How can a binder cover a surface where oily side chains sit right beside charged ones? That is the problem posed by this mostly helical site on the crossover junction endodeoxyribonuclease RuvC from Anaplasmataceae. Burying hydrocarbon generally helps binding, while stripping water from a charge carries a cost.

Target sequence: MNVIGLDPGLNHTGWGILSIEKDIKLIGNGVIKTNNKETPGQRLNKIHKELINILNSYQINSASMEEVFINKNPRSSISLCYARGVLLLTLNAMNIQVFEYSSNYVKKSITGNGHAKKEQVHFMVEKILNVEFKGTYDISDAIAVALCHAYSKNNF

Starting nanobody: ELQLVESGGGLVQAGGSLTVSCAASGDIFGIPGSGWSRQAPGKERELVAEIFLIGLTNYADTVKGRFTISRDNAKNTLYLQMNSLKPEDTAMYYCAAFKLRGQPFYEHWGQGTQVTVSG

Folding the sequences together gives this model.
Amino acid sequence: MNVIGLDPGLNHTGWGILSIEKDIKLIGNGVIKTNNKETPGQRLNKIHKELINILNSYQINSASMEEVFINKNPRSSISLCYARGVLLLTLNAMNIQVFEYSSNYVKKSITGNGHAKKEQVHFMVEKILNVEFKGTYDISDAIAVALCHAYSKNNF
Amino acid sequence: ELQLVESGGGLVQAGGSLTVSCAASGDIFGIPGSGWSRQAPGKERELVAEIFLIGLTNYADTVKGRFTISRDNAKNTLYLQMNSLKPEDTAMYYCAAFKLRGQPFYEHWGQGTQVTVSG
Repeated sequence: MNVIGLDPGLNHTGWGILSIEKDIKLIGNGVIKTNNKETPGQRLNKIHKELINILNSYQINSASMEEVFINKNPRSSISLCYARGVLLLTLNAMNIQVFEYSSNYVKKSITGNGHAKKEQVHFMVEKILNVEFKGTYDISDAIAVALCHAYSKNNF
Repeated sequence: ELQLVESGGGLVQAGGSLTVSCAASGDIFGIPGSGWSRQAPGKERELVAEIFLIGLTNYADTVKGRFTISRDNAKNTLYLQMNSLKPEDTAMYYCAAFKLRGQPFYEHWGQGTQVTVSG
């Protein structure tokens, strides 16, 4: 069973894929990047196309992402919602159910602290999966929500 | 603060089984990870097994398939079930908690519990 975690963003959309068999393994990860000099429609179309390629490459059974948080910067919130909309559309078109989790819940599930810093989440993701990333927090944030999703029904 | 006390060690024949326990005086739920380490005479301490808050477990290659780590949240107790024991498993076994302050590390407590495998 393969699950994808997504960290939506118009500029950078992080993704990570976990294989859930006997063990949980990271089997793919990356960042979808867009060019801010292109039109919004062109950027969203790129996210759409690249996500389709990823979903076809890994046989995804379910998807996960963080719930939207509206901040005081309306422009950044709008850009986030654009990216989320394309991800939701693409996943639904491929019959992949999407599960959403609050940022606080994801952080608490991974680190024990709902207000953990991104670097603490990053360290725990690396430790849990026994991997090293050379990258941005976009990837580890995406994998963190995937981990949370994989274990969301487990009791503590 | 969290305090951990190990118990359940002893002498066992090769091929036998033993369970060691780690009683916690604080809430083990708030720790991102916990585990067991061991130190054989003349050797460095090594991580044997770990369990994370989300329930995922990892094992050292030398014990994989023979040892099982588990957690009983109602009793605030961490367990290590050791099956198919070998003389090489003889060591002092320590309970540990994973810490995220500064550089992440395992903090060990107490005197440990001795496991001796004869034969």

All structures and outcomes here are computed, with each verdict coming from a modelled interface rather than an experiment. Numbering is sequential along each chain, not by an antibody scheme. Each variant is made from the reference, the best design so far, and compared with it.

## Variant 1: positions 30 and 53

With p.Gly30Asn and p.Leu53Ile, predicted affinity is higher. Binder Leu53 only grazes target Lys108, Ser109 and Gly112, whereas isoleucine settles against Gly112, perhaps because it branches closer to the backbone. Binder position 30 still just brushes that glycine, and binder Ile54 loses target Ile110 and Ile128. Both replacements carry forward.

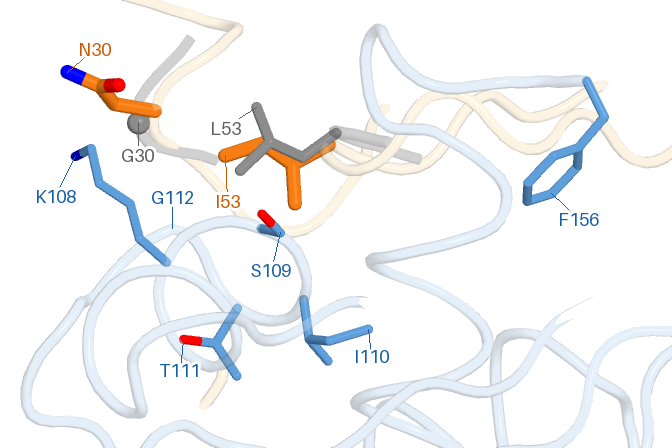
Replacements p.Leu53Ile and p.Gly30Asn near target Lys108, Ser109 and Gly112, with old side chains gray, new ones orange and target residues blue. The close-ups each come from a single predicted structure, whose polar contacts are dashed; the text goes by what most predictions agree on, which may be fewer bonds.

## Variant 2: positions 53 and 98

Combining p.Ile53Gln and p.Phe98Met makes the nanobody far less likely to bind, by the model. In the reference, binder Ile53 rests on target Gly112 and binder Phe98 on target Met124. The variant cannot be placed reliably, so its contacts are unknown.

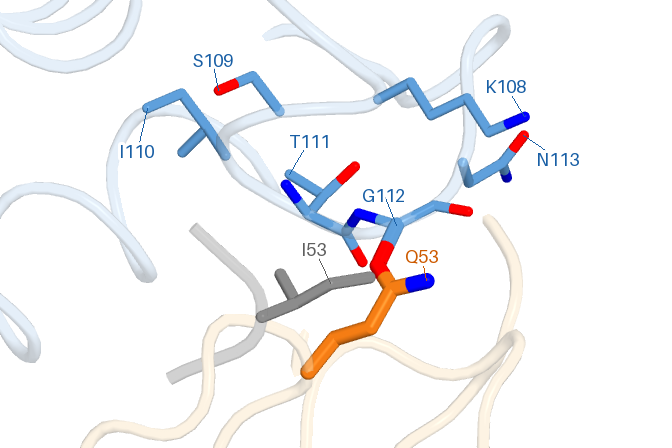
Replacement p.Ile53Gln beside target Lys108 through Asn113.

## Variant 3: positions 54 and 55

The pair p.Ile54Glu and p.Gly55Ile is predicted to destabilize the complex severely. Binder Ile54 lies against target Ser109, Leu147 and Tyr151, and binder Gly55 skims that tyrosine. No dependable arrangement emerges for the variant, plausibly because a carboxylate is costly to bury in this largely nonpolar patch.

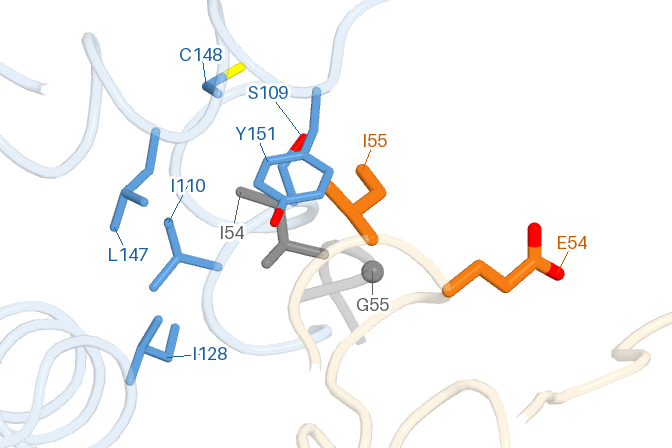
Replacements p.Ile54Glu and p.Gly55Ile laid onto the reference pose, near target Ser109, Leu147 and Tyr151.

## Variant 4: positions 52 and 53

After p.Phe52Ile and p.Ile53Gln, predicted affinity is much lower. Binder Phe52 spans target Met124, Lys127 and Ile128, while its neighbor meets target Gly112; where the new side chains sit is uncertain. Binder Gln53 features in two large losses, making it suspect, though neither isolates it.

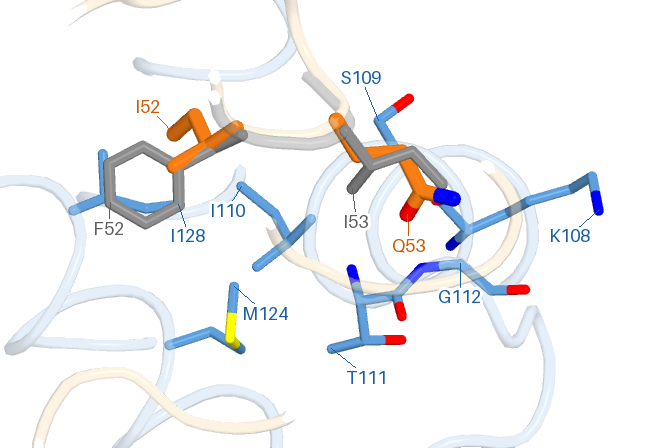
Replacements p.Ile53Gln and p.Phe52Ile laid onto the reference pose, near target Gly112, Met124 and Ile128.

## Variant 5: positions 54 and 104

A nanobody carrying p.Ile54Gln and p.Pro104Glu is less likely to bind, by the model. Binder Gln54 keeps target Ser109 and Tyr151 but loses Leu147, which probably prefers a hydrocarbon partner. The glutamate grazes target Gln120, where proline has no steady contact. The pose also shifts: binder Leu100 leaves target Met124, and binder Leu56 reaches target Phe156.

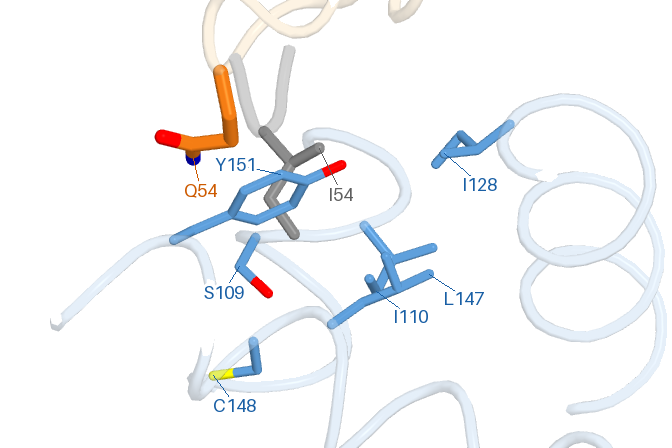
Replacement p.Ile54Gln with target Ser109, Leu147 and Tyr151.

## Variant 6: positions 33 and 58

Together, p.Gly33Ala and p.Asn58Lys are predicted to stabilize the complex. Unlike the asparagine, binder Lys58 in CDR2 engages the target, hydrogen bonding to the backbone of Lys127 and Ile128 and leaning on Ile128. Its length likely brings the amine within reach of carbonyl oxygens. Binder position 33 has no steady contact before or after. This becomes the reference.

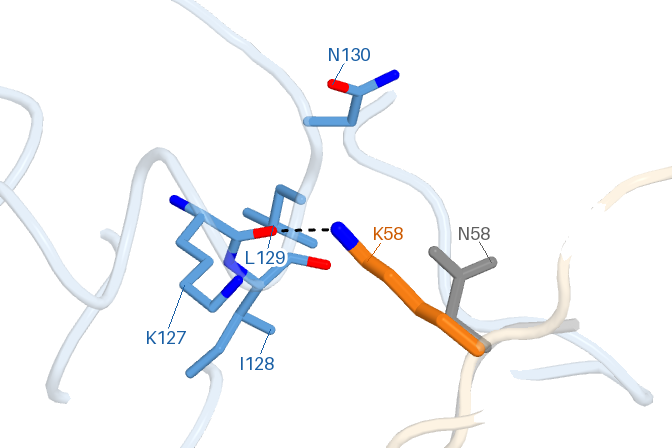
Replacement p.Asn58Lys beside target Lys127 and Ile128.

## Variant 7: positions 29 and 98

Introducing p.Phe29Ser and p.Phe98Leu gives higher predicted affinity. In CDR3, leucine retains target Met124 and Lys127 but gives up Phe123, while binder position 29 stays off the interface. Binder Asn30 now meets target Gly112, binder Tyr106 meets target Lys127, and the backbone of binder Leu100 hydrogen bonds to target Gln120. The smaller side chains may let the loops settle, and both are kept.

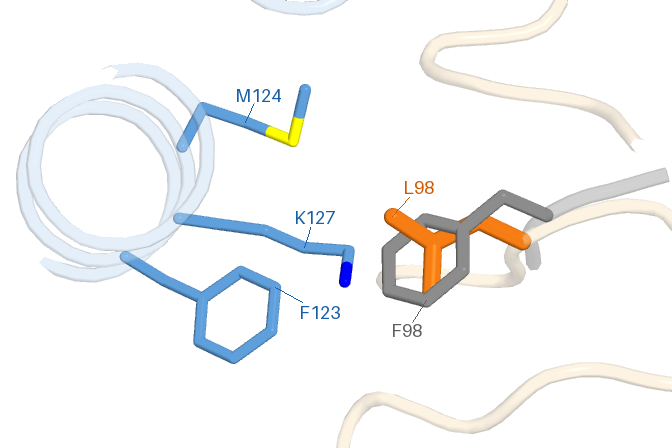
Replacement p.Phe98Leu with target Phe123, Met124 and Lys127.

## Variant 8: positions 30 and 52

The replacements p.Asn30Tyr and p.Phe52Trp are predicted to destabilize the complex greatly. Tryptophan covers the same target residues as phenylalanine, but tyrosine trades firm contact with target Gly112 for glancing ones. Amid other rearrangements, binder Glu50 loses its salt bridge to target Lys127, suggesting that the added bulk disturbs the surrounding fit.

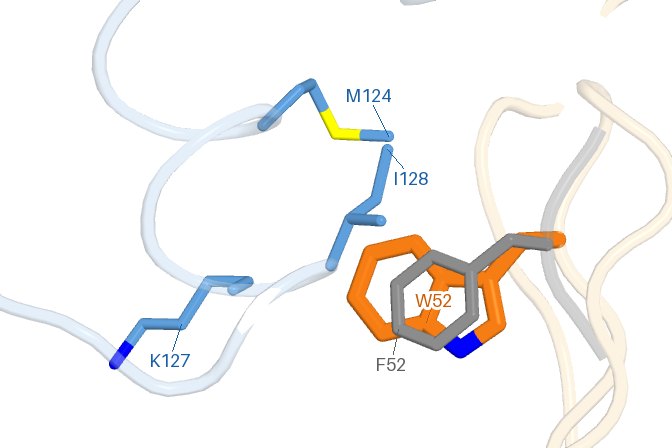
Replacement p.Phe52Trp with target Met124, Lys127 and Ile128.

## Variant 9: positions 55 and 56

With p.Gly55Met and p.Leu56Met, predicted affinity is about unchanged. Binder Met56 sits more firmly than leucine on target Ile24 and Ile128, and binder position 55 still skims target Tyr151. Losses elsewhere, including the hydrogen bond from binder Lys58 to target Ile128, may offset that gain. The reference stands.

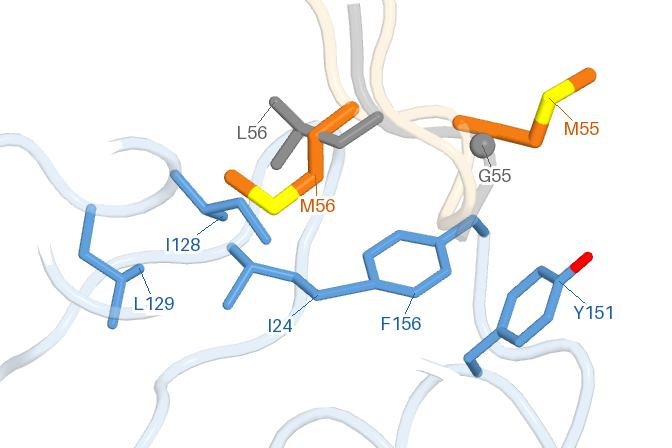
Replacements p.Leu56Met and p.Gly55Met near target Ile24, Ile128 and Tyr151.

## Variant 10: positions 30 and 101

Pairing p.Asn30Gln with p.Arg101Phe lowers predicted affinity. Where asparagine rests on target Gly112, glutamine only brushes Lys108, Thr111 and Gly112, so the longer amide may fit less neatly. Phenylalanine also loses the arginine's faint contact with target Gln120.

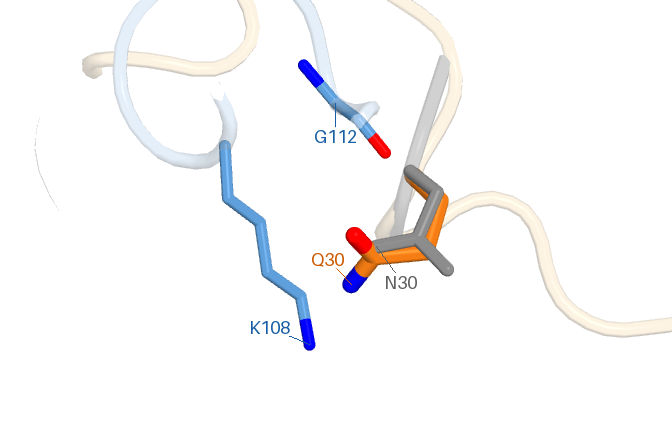
Replacement p.Asn30Gln near target Lys108 and Gly112.

## Variant 11: positions 32 and 58

The variant with p.Pro32Asp and p.Lys58Ile is far less likely to bind, by the model. Its placement is too uncertain to reveal new contacts. Aspartate would put a charge where proline lies against target Thr111 and Met124, and isoleucine cannot supply the lysine's hydrogen bonds to the target backbone. Either could be responsible.

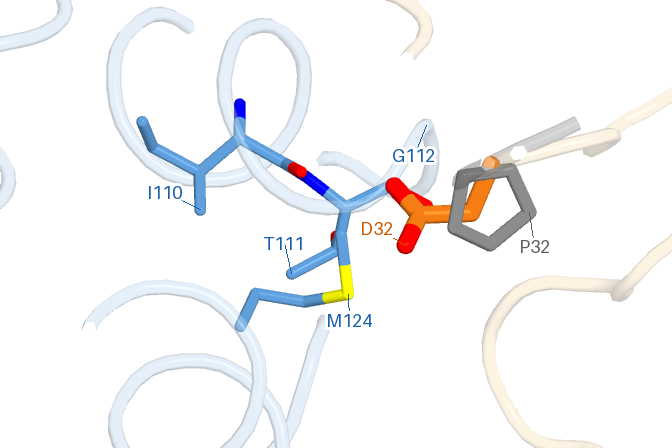
Replacement p.Pro32Asp laid onto the reference pose, near target Thr111 and Met124.

## Variant 12: positions 101 and 103

With p.Arg101Glu and p.Gln103Asp in CDR3, the nanobody is more likely to bind, by the model. Neither acid contacts the target steadily, and the arginine's light touch on target Gln120 disappears, so direct contacts do not explain the gain. The effect may be indirect: binder Phe105 gains target Gln120, and binder Ile54 exchanges target Ile110 and Ile128 for Ser109 and Leu147. Both replacements join the reference.

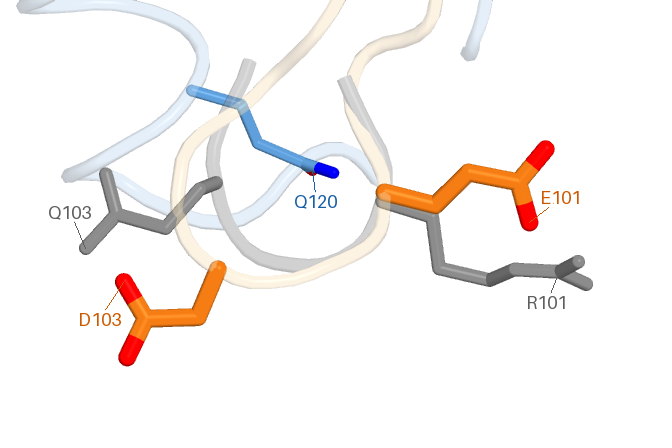
Replacements p.Arg101Glu and p.Gln103Asp with target Gln120.

## Variant 13: positions 32 and 54

Making p.Pro32Val and p.Ile54Gly sharply lowers predicted affinity. Valine keeps target Met124 but loses Thr111. Glycine, lacking a side chain, abandons target Leu147 and scarcely reaches Ser109 and Tyr151, probably leaving that patch poorly covered. Binder Asn30 also loses target Lys108 and Gly112, and binder Phe52 leaves target Met124.

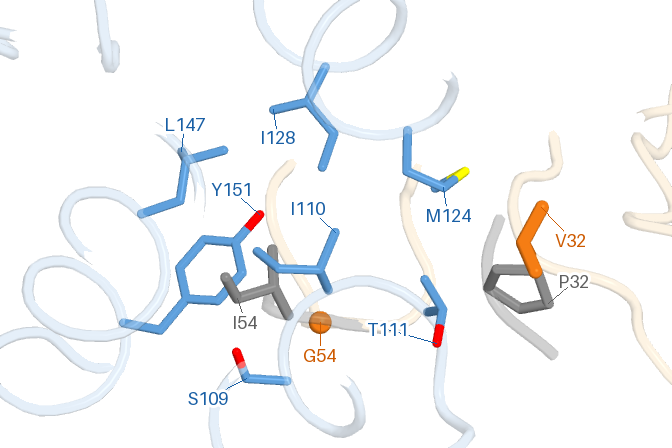
Replacements p.Ile54Gly and p.Pro32Val near target Thr111, Met124, Leu147 and Tyr151.

## Variant 14: positions 30 and 100

Jointly, p.Asn30Asp and p.Leu100Phe are predicted to destabilize the complex markedly. Aspartate stays on target Gly112 but loses the asparagine's hydrogen bond to target Lys108, despite their opposite charges. Phenylalanine keeps the leucine's packing partners but not its backbone hydrogen bond to target Gln120. Preserved packing is apparently not enough.

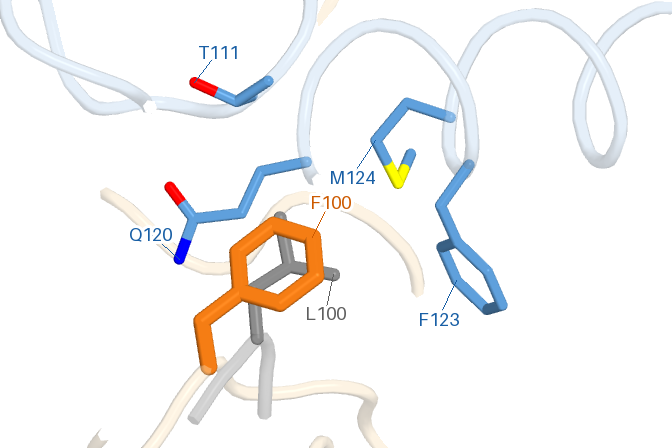
Replacement p.Leu100Phe with target Thr111, Gln120, Phe123 and Met124.

## Variant 15: positions 98 and 105

The combination of p.Leu98Gln and p.Phe105Tyr leaves predicted affinity roughly level. Glutamine trades contact with target Met124 for a hydrogen bond to target Lys127, while tyrosine preserves the ring's contacts with target Gln120 and Phe123. Target Lys127 also gains a salt bridge with binder Glu107 but loses its hydrogen bond from binder Lys58. These exchanges may cancel, and neither replacement is kept.

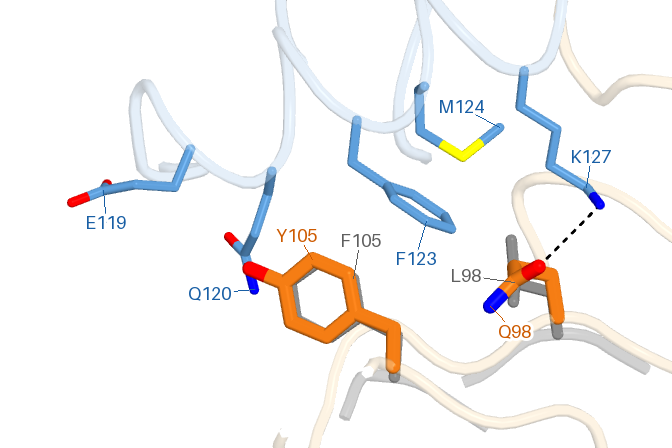
Replacements p.Leu98Gln and p.Phe105Tyr near target Gln120, Phe123 and Lys127.

## Variant 16: positions 100 and 105

Bearing p.Leu100Thr and p.Phe105Asn, the nanobody is much less likely to bind, by the model. Threonine keeps the backbone hydrogen bond but loses the leucine's packing against target Thr111, Gln120, Phe123 and Met124. Asparagine loses the ring's hold on target Gln120 and Phe123. These smaller polar side chains seem unable to cover the helix face.

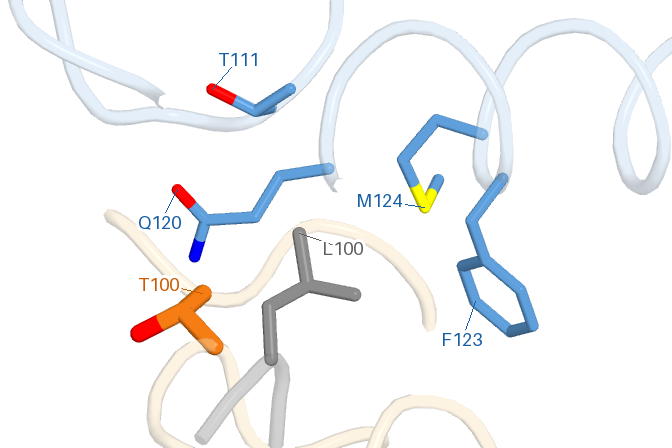
Replacement p.Leu100Thr with target Thr111, Gln120, Phe123 and Met124.

## Variant 17: positions 50 and 98

For p.Glu50Arg with p.Leu98Phe, predicted affinity is far lower. The charge reversal removes the salt bridge to target Lys127, and the arginine, possibly repelled, finds no steady partner. Phenylalanine keeps target Phe123 and Lys127 but loses Met124. Earlier references carry that phenylalanine, making the arginine the likelier cause.

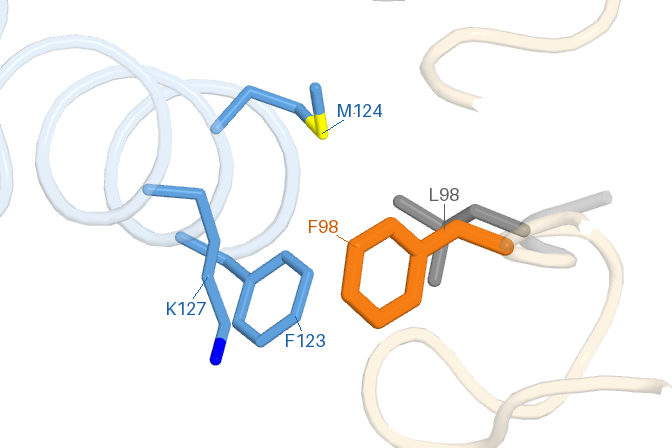
Replacement p.Leu98Phe with target Phe123, Met124 and Lys127.

## Variant 18: positions 58 and 98

The pair p.Lys58Leu and p.Leu98Ile is predicted to destabilize the complex. Lacking an amine, binder Leu58 loses the hydrogen bonds to the backbone of target Lys127 and Ile128, merely grazing the latter. Binder Ile98 loses target Met124. Both changes could contribute.

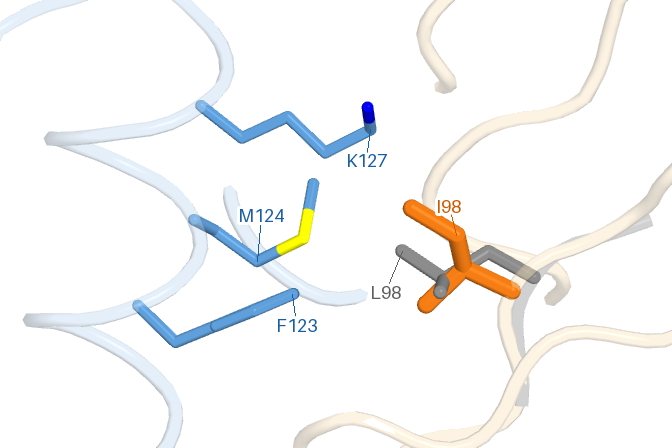
Replacement p.Leu98Ile with target Phe123, Met124 and Lys127.

## What this site asks of a binder

Variant 12 is the best design overall, with a confidently modelled interface and far higher predicted affinity than the start. It carries p.Phe29Ser, p.Gly30Asn, p.Gly33Ala, p.Leu53Ile, p.Asn58Lys, p.Phe98Leu, p.Arg101Glu and p.Gln103Asp.

Final sequence: ELQLVESGGGLVQAGGSLTVSCAASGDISNIPASGWSRQAPGKERELVAEIFIIGLTKYADTVKGRFTISRDNAKNTLYLQMNSLKPEDTAMYYCAALKLEGDPFYEHWGQGTQVTVSG

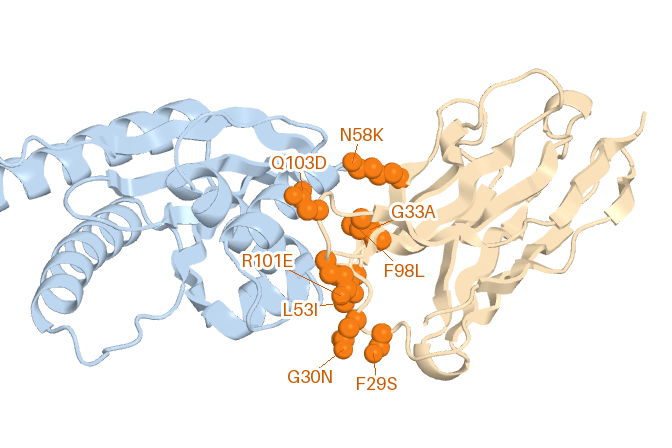
The whole final complex, with the target pale blue, the binder pale orange and side chains that differ from the start as orange spheres.

Because the replacements come in pairs, individual preferences remain inferences. The predictions favor a nonpolar core, with binder Pro32, Phe52, Leu98, Leu100 and an aromatic ring at 105 covering the surface around target Phe123, Met124 and Ile128. Binder Ile54 and Leu56 extend that cover toward target Leu147, Tyr151 and Ile24.

Around the core, they favor well-placed polar partners: binder Glu50 for the charge of target Lys127, binder Lys58 for the nearby target backbone, binder Asn30 for target Lys108, and the backbone of binder Leu100 for target Gln120. Isoleucine at binder position 53 and acids at 101 and 103 also fare well, while positions 55, 56 and 98 show some latitude.

The predictions argue against polar side chains at binder positions 53 and 54, glycine at 54, a charge at 32, extra bulk at 30, 52 or 100, and small polar residues at 100 and 105. They also disfavor giving up the acid at 50 or the amine at 58.